An aspartate lies in the middle of this binding site, ringed by greasy and polar neighbours, and a binder that covers it has to answer its negative charge. The target is an M15 family metallopeptidase from Deinococcus, a family of zinc-dependent enzymes that cut peptide bonds. Its sequence, which may be one domain of the protein, and that of the starting binder are these.

Target: MRFKPLFRRMYGITAAQVQKSLTTVKWFGQPLKVTRINGVDRSLRAMAAELERSPEFQPFVSPSAGTFLWRTIAGTPRLSVHSFGGAIDLNVARSSYWAWNGCQEGQRGIVYRNAFPLALVQVFERHGWIWGGRWYYHDTMHFEYRPELTGAEACQQRP
Starting binder: NRVERLEDRGFEINQRINELIQYLKEEGPSERAVRMIRVLYRLLQRASEFFNEADRIKDNPTEEDIERLERMLDRIERALERVIKAVEQ

Predicted starting complex, target first:
């Protein structure tokens, strides 16, 4: 866990450096700031266009609970993934977070809950986003742009 | 223009709401934190309504349109301040 220097090199070391790379994407009427680096903005715009054609999914993705937010993870000097402009939290009212279900860190048998359609998760995954709902300490509202983990990066390189 | 300045204000309010949601998510499990996050999410929904309305009228806003947008933001901001006070308690 000692180093995630690639994120700092890729997206920026300071809030000011990261902010220089941010752009605004219209997300179902909501202006969201995400980085241009690594095509995050392009991926988010493509997903918005696809989801506009899928009204059954729109209640789950709008409004977003946030994208860019420069902050450290509580109790550590480590930056949140949101600090790099490459993460999005979706509709909290339709979401589950492991700690909300009466669970504590380190507890065996974390109660898992999810109301997100898996077909919707697959849309995000096709566009290079990994889903926090697959984690043991799940966060079903949370997606991170990690195309190297989903295979989408290879598809984006085709002519 | 006046709508763009209101949109900037709306964005700033949205950022403050998002900061508080992330703080409450990381504070750990509590009924209080869950209830506060739900209130904050409803404020995000009202902010989304504001942004949609601003976009709808931005090409030819009337004075009444501007005043309505301002009232939408004022209500959201007042409610946000109440949640902030509750968290600081």
């Amino acid at each position: 866990m000692r180093f995630k220097p690639l994120f700092r090199r890729m997206y920026g070391i300071t809030a000011a450096q990261v902010q220089k790379s941010l752009t605004t994407v219209k997300w179902f009427g909501q202006p969201l700031k995400v980085t241009r680096i690594n095509g995050v903005d392009r991926s988010l715009r493509a997903m918005a266009a696809e989801l506009e054609r899928s009204p059954e999914f729109q209640p789950f993705v709008s409004p977003s609970a946030g994208t860019f937010l420069w902050r450290t993870i509580a109790g550590t000097p480590r930056l949140s993934v949101h600090s790099f402009g490459g993460a999005i939290d979706l509709n909290v009212a339709r979401s589950s977070y492991w700690a909300w279900n009466g669970c504590q860190e380190g507890q065996r048998g974390i109660v898992y809950r999810n109301a997100f359609p898996l077909a919707l998760v697959q849309v995000f995954e096709r566009h290079g986003w990994i889903w926090g709902g697959r984690w043991y300490y799940h966060d079903t509202m949370h997606f991170e742009y990690r195309p190297e983990l989903t295979g989408a990066e290879a598809c984006q390189q085709r002519p | 223009n006046r709508v763009e300045r209101l949109e900037d204000r709306g964005f700033e309010i949205n950022q403050r709401i998002n900061e508080l949601i992330q703080y409450l998510k990381e504070e750990g499990p509590s009924e209080r934190a869950v209830r506060m996050i739900r209130v904050l999410y409803r404020l995000l929904q009202r902010a989304s309504e504001f942004f949609n309305e601003a976009d709808r009228i931005k090409d030819n806003p009337t004075e009444e349109d501007i005043e309505r947008l301002e009232r939408m933001l004022d209500r959201i901001e007042r409610a946000l301040e109440r949640v902030i006070k509750a968290v600081e308690q």

The aspartate is the target's Asp89. In the starting model the binder's Lys25 forms salt bridges with it and with the target's Asp139, while the binder's Gln22 hydrogen-bonds to it. Around this centre, the binder's first two helices and the loop between them lie across the target's Pro63 to Arg71 stretch, its Trp100, and an edge carrying Pro31 and Lys33. All of this is computed: the structures are models, and every effect on binding described here is a prediction that no experiment has tested. Each mutant is compared with the baseline, the best design so far, and takes its place only if it scores above it.

What should we expect from Phe11 to Met, a replacement near the start of the binder's first helix? The mutant scores level with the baseline, which stays. Phe11 rests against the target's Lys33, and Met11 leans on the target's Pro31 instead. A few contacts made by the binder's Gln22 and Glu26 also drop out. Both side chains are large and greasy, which may be why the exchange costs so little.

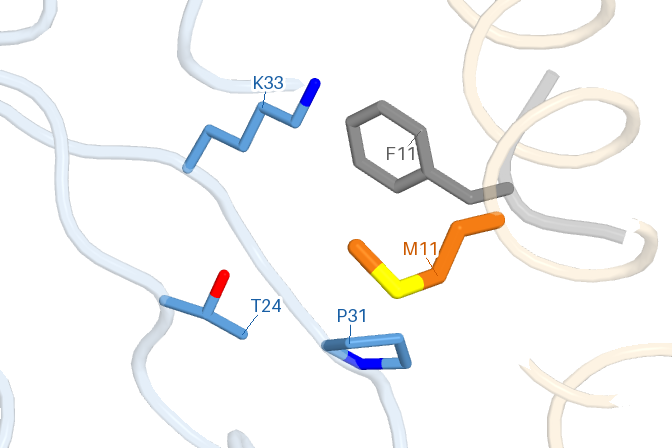
Phe11 to Met, with the old side chain in gray, the new one in orange and the target's Thr24, Pro31 and Lys33 in blue. Here and below, any dashes link polar atoms that lie close in one sampled model; only those that persist from model to model count as bonds in the text.

Now consider Leu44, in the middle of the second helix. What does Leu44 to Arg do? The modelled interface deteriorates badly, and the baseline is kept. Leu44 sits against the target's Ala65, a small greasy contact. The model gives no trustworthy placement for the Arg44 mutant, so its new contacts can't be read. A likely reason is that a long, charged side chain replaces a greasy one beside a greasy neighbour.

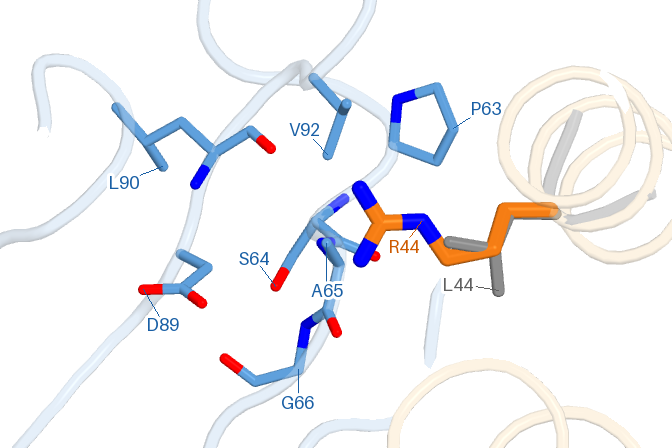
Leu44 to Arg, laid onto the earlier design's pose, near the target's Pro63, Ala65 and Asp89.

One turn further along the same helix is Ser48. Does it matter if Ser48 becomes Phe? It does: the mutant is far inferior by the score, and the baseline stands. Ser48 only grazes the target's Pro63, so little contact is there to lose. Phe48 comes without a reliable pose, and the contacts can't explain the drop. Its much greater bulk is one possible cause.

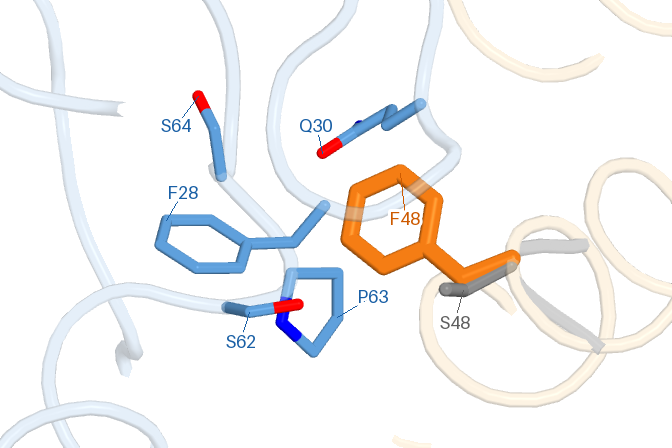
Ser48 to Phe, laid onto the earlier design's pose, near the target's Phe28, Gln30 and Pro63.

Can a side chain be exchanged for its own isomer without consequence? The replacement is Ile37 to Leu, in the second helix. It is expected to hurt, and the baseline remains. Ile37 lies against the target's Trp100, while the Leu37 model is too uncertain to show what takes over. Size and greasiness are the same in both, so neither accounts for the loss; the different branching may matter.

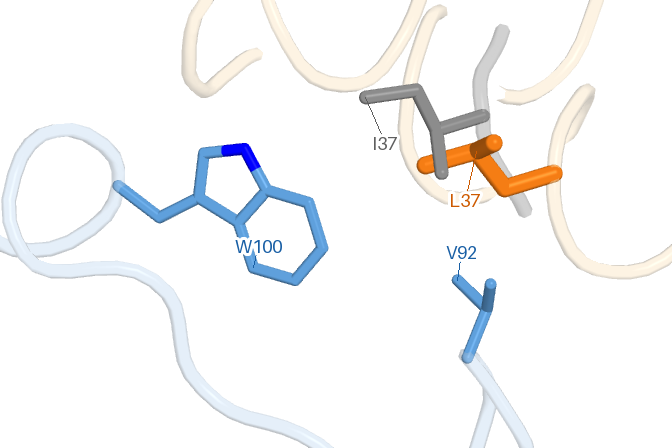
Ile37 to Leu, beside the target's Val92 and Trp100.

Gln22 lies in the first helix, close to the central aspartate. What follows from Gln22 to Glu? This mutant scores below the baseline, which is retained. Gln22 rests on the target's Leu69 and Arg71 and hydrogen-bonds to its Asp89. No dependable pose exists for Glu22, but a negative charge placed near Asp89 would probably be repelled, even with Arg71 close by.

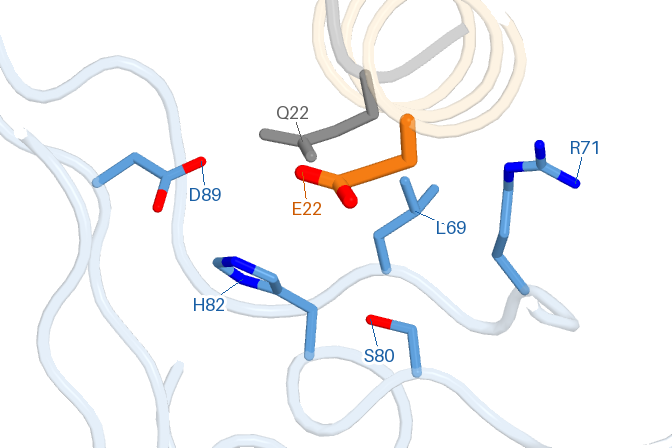
Gln22 to Glu, near the target's Leu69, Arg71 and Asp89.

A similar change, from amide to acid, can be made at Asn14, earlier in the first helix. How does Asn14 to Asp fare? It is far inferior by the score, so the baseline is unchanged. Asn14 makes only a glancing contact with the target's Gln30, too slight to explain so large a fall, and the Asp14 pose is not reliable enough to help. The two side chains are close in size, so the added charge is the obvious suspect, though only a suspect.

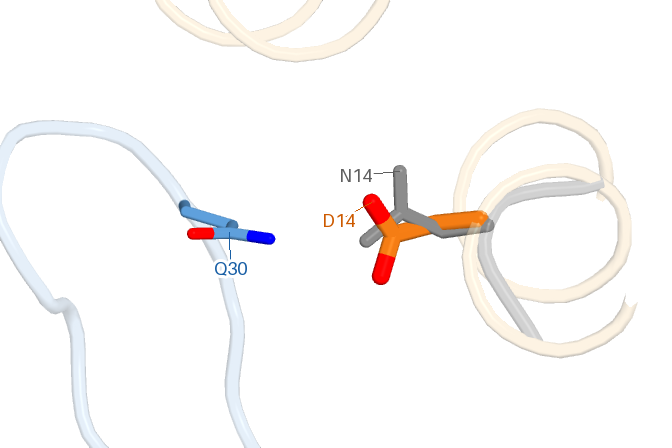
Asn14 to Asp, laid onto the earlier design's pose, near the target's Gln30.

What if a salt bridge is given up? Glu26, toward the end of the first helix, becomes Val. The modelled interface improves, and the Val26 mutant becomes the new baseline. Glu26 pairs with the target's Arg71 and also touches Ala74, with a hydrogen bond to that residue's backbone. Val26 has no lasting contact of its own in this model, although the binder's Asn14 gains a hydrogen bond to the target's Gln30. The contacts alone don't explain the gain; they show only that this salt bridge isn't needed for a better score.

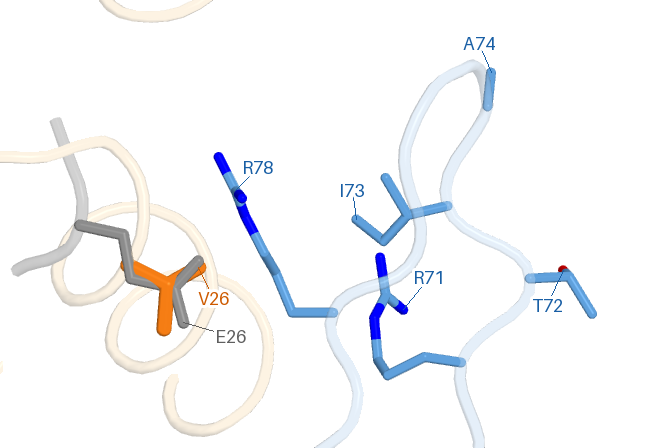
Glu26 to Val, near the target's Arg71 and Ala74.

Next door is Lys25, which reaches the central aspartate. Can Thr do its work? Lys25 to Thr is expected to hurt severely, and the Val26 baseline holds. Lys25 makes salt bridges with the target's Asp89 and Asp139 and lies along its Tyr97 and Met141. The Thr25 mutant has no pose worth interpreting. Thr is short and uncharged, so it probably leaves both acids without a partner.

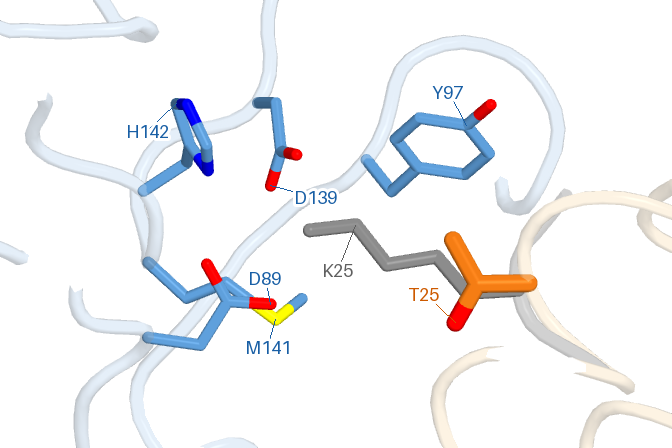
Lys25 to Thr, laid onto the earlier design's pose, near the target's Asp89, Tyr97, Asp139 and Met141.

Tyr41, in the second helix, has many contacts. What happens when Tyr41 is cut down to Asn? The mutant is superior by the score and is carried forward as the baseline, alongside Val26. Tyr41 spreads over the target's Pro63, Asn91, Val92 and Ala93, with hydrogen bonds to Asn91 and to the backbone of Pro63. Asn41 keeps only the hydrogen bond to Asn91. The list of contacts shrinks while the score rises, so the contacts don't account for this result.

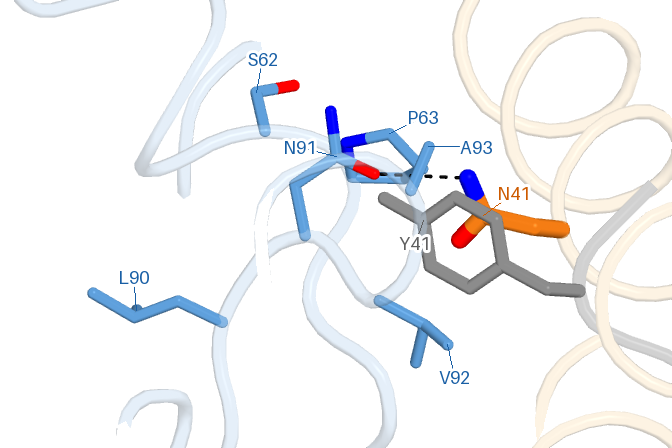
Tyr41 to Asn, near the target's Pro63, Asn91, Val92 and Ala93.

With two positions altered, does Phe11 to Met read differently the second time? No, it again scores about even, and the baseline is kept. Here Phe11 touches both Pro31 and Lys33 of the target, and Met11 keeps only Pro31. The binder's Gln15 picks up a hydrogen bond to the backbone of the target's Phe68. As before, one large greasy side chain seems to serve about as well as the other.

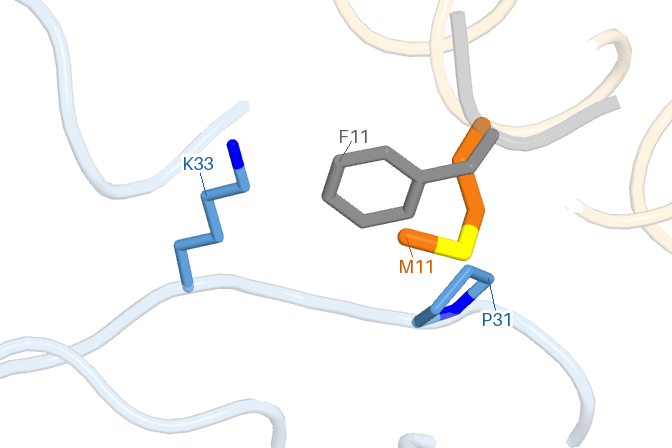
Phe11 to Met on the later baseline, near the target's Pro31 and Lys33.

Phe51, toward the end of the second helix, faces the same edge of the target. How does Phe51 to Met compare? There is no real difference in score, and the baseline stays. Phe51 sits on the target's Gly29 and Pro31, whereas Met51 just brushes Gly29. New hydrogen bonds from the binder's Asn14 and Asn18, to the backbones of the target's Pro31 and Ser64, may make up for the lost contact.

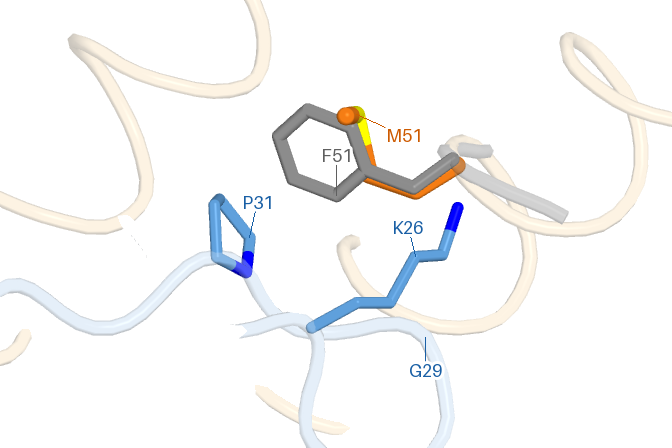
Phe51 to Met, near the target's Lys26, Gly29 and Pro31.

Asn18 is in the first helix, over the loop that holds the target's Ala65 and Gly66. What does a much larger side chain do there, in Asn18 to Phe? The modelled interface improves, and this mutant becomes the baseline. Asn18 touches only Ala65 and Gly66. Phe18 covers those two and also reaches the target's Thr67, Leu69, His82 and Asp89. Some contacts elsewhere come and go, but the broad aromatic surface is a reasonable explanation for the gain.

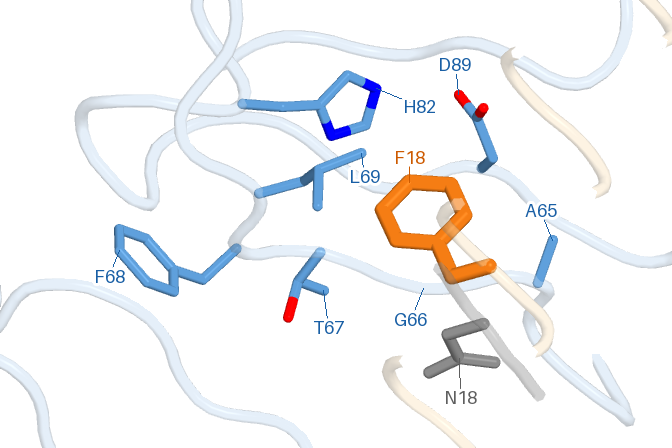
Asn18 to Phe, near the target's Ala65, Gly66, Leu69, His82 and Asp89.

Back at Leu44, would a smaller, uncharged polar side chain be accepted? Leu44 to Asn scores below the baseline, which is not replaced. Leu44 now lies against both Pro63 and Ala65 of the target, and Asn44 holds on to Pro63 alone. Like Arg before it, Asn puts a polar group where a greasy one sits, which probably costs something even without a charge.

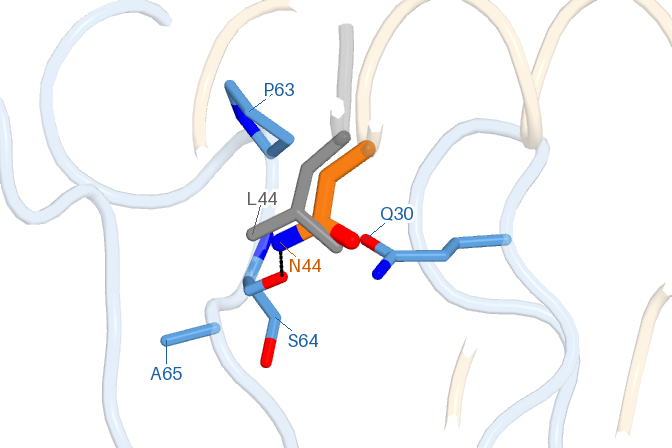
Leu44 to Asn, near the target's Pro63 and Ala65.

Glu27, at the end of the first helix, has no lasting contact with the target. Does shortening it, in Glu27 to Asp, change anything? The score hardly moves, and the baseline remains. Asp27 gains a salt bridge with the target's Arg71, while the binder's Pro29 loses its contact with Trp100. The two changes may offset each other.

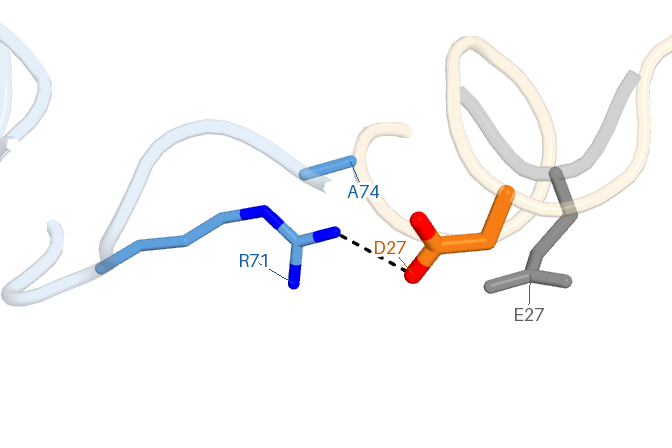
Glu27 to Asp, near the target's Arg71 and Ala74.

What about trading polarity for grease at Gln45, in the second helix? Gln45 to Ile comes out level with the baseline, which is kept. Either side chain rests on the target's Pro63. The binder's Ile21 and Gln22 pick up contacts with Val92 and Arg71, without a visible benefit. The unchanged contact with Pro63 fits the unchanged score.

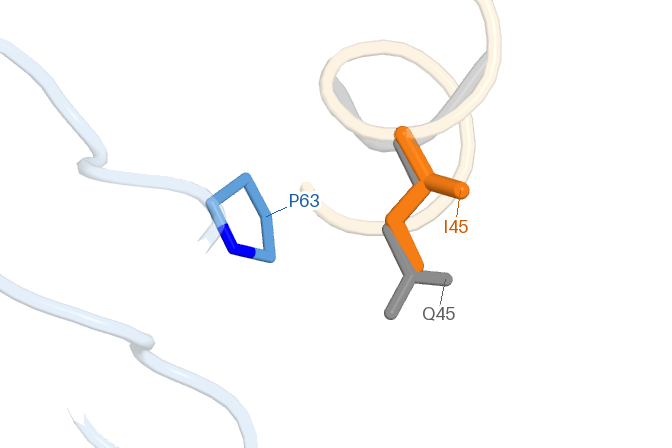
Gln45 to Ile, beside the target's Pro63.

Phe51 comes up once more, this time as Phe51 to Lys. Is it as tolerant of charge as of Met? It isn't: the mutant is far inferior by the score, and the baseline stands. Phe51 sits on the target's Pro31, while Lys51 merely skims Gly29 and Pro31. Met51 also loses most of its contact yet holds its score, so the likelier culprit is the positive charge, on an edge where the target already has Lys26 and Lys33.

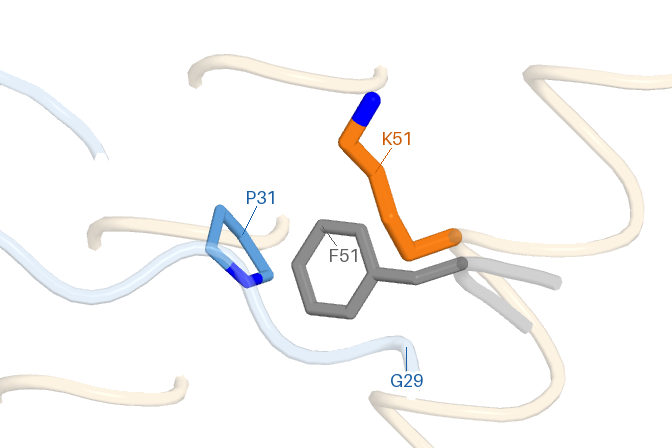
Phe51 to Lys, near the target's Gly29 and Pro31.

The best design overall is therefore the one carrying Val26, Asn41 and Phe18. It scores far above the starting binder, and its modelled interface is a confident one.

Final binder: NRVERLEDRGFEINQRIFELIQYLKVEGPSERAVRMIRVLNRLLQRASEFFNEADRIKDNPTEEDIERLERMLDRIERALERVIKAVEQ

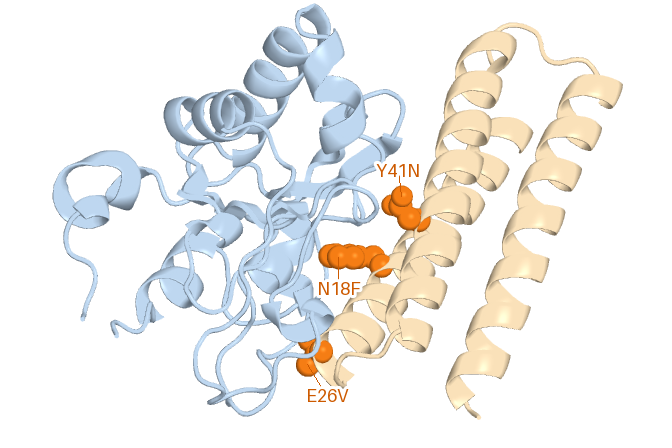
The whole final complex, with the target in pale blue, the binder in pale orange and the side chains that differ from the start as orange spheres.

What does this target want from a binder? The predictions favor a positive charge at position 25, where Lys meets Asp89 and Asp139, and a neutral amide at position 22, where an acid does worse. Over the Ala65 to Leu69 loop, they favor a broad aromatic at position 18 and a greasy side chain at 44, where both polar replacements lose. Against Trp100, Ile is preferred to Leu at position 37. Toward Pro31 and Lys33, positions 11 and 51 accept either Phe or Met, but Lys at 51 is best avoided.

Other preferences are clear in the score but not in the contacts: Val over Glu at 26, Asn over Tyr at 41, Ser over Phe at 48, and Asn over Asp at 14. Positions 27 and 45 appear forgiving of the single change tried at each. The broader lesson is that more contacts don't guarantee a better prediction. What the models reward most consistently is a side chain whose charge and polarity suit the patch of target it faces.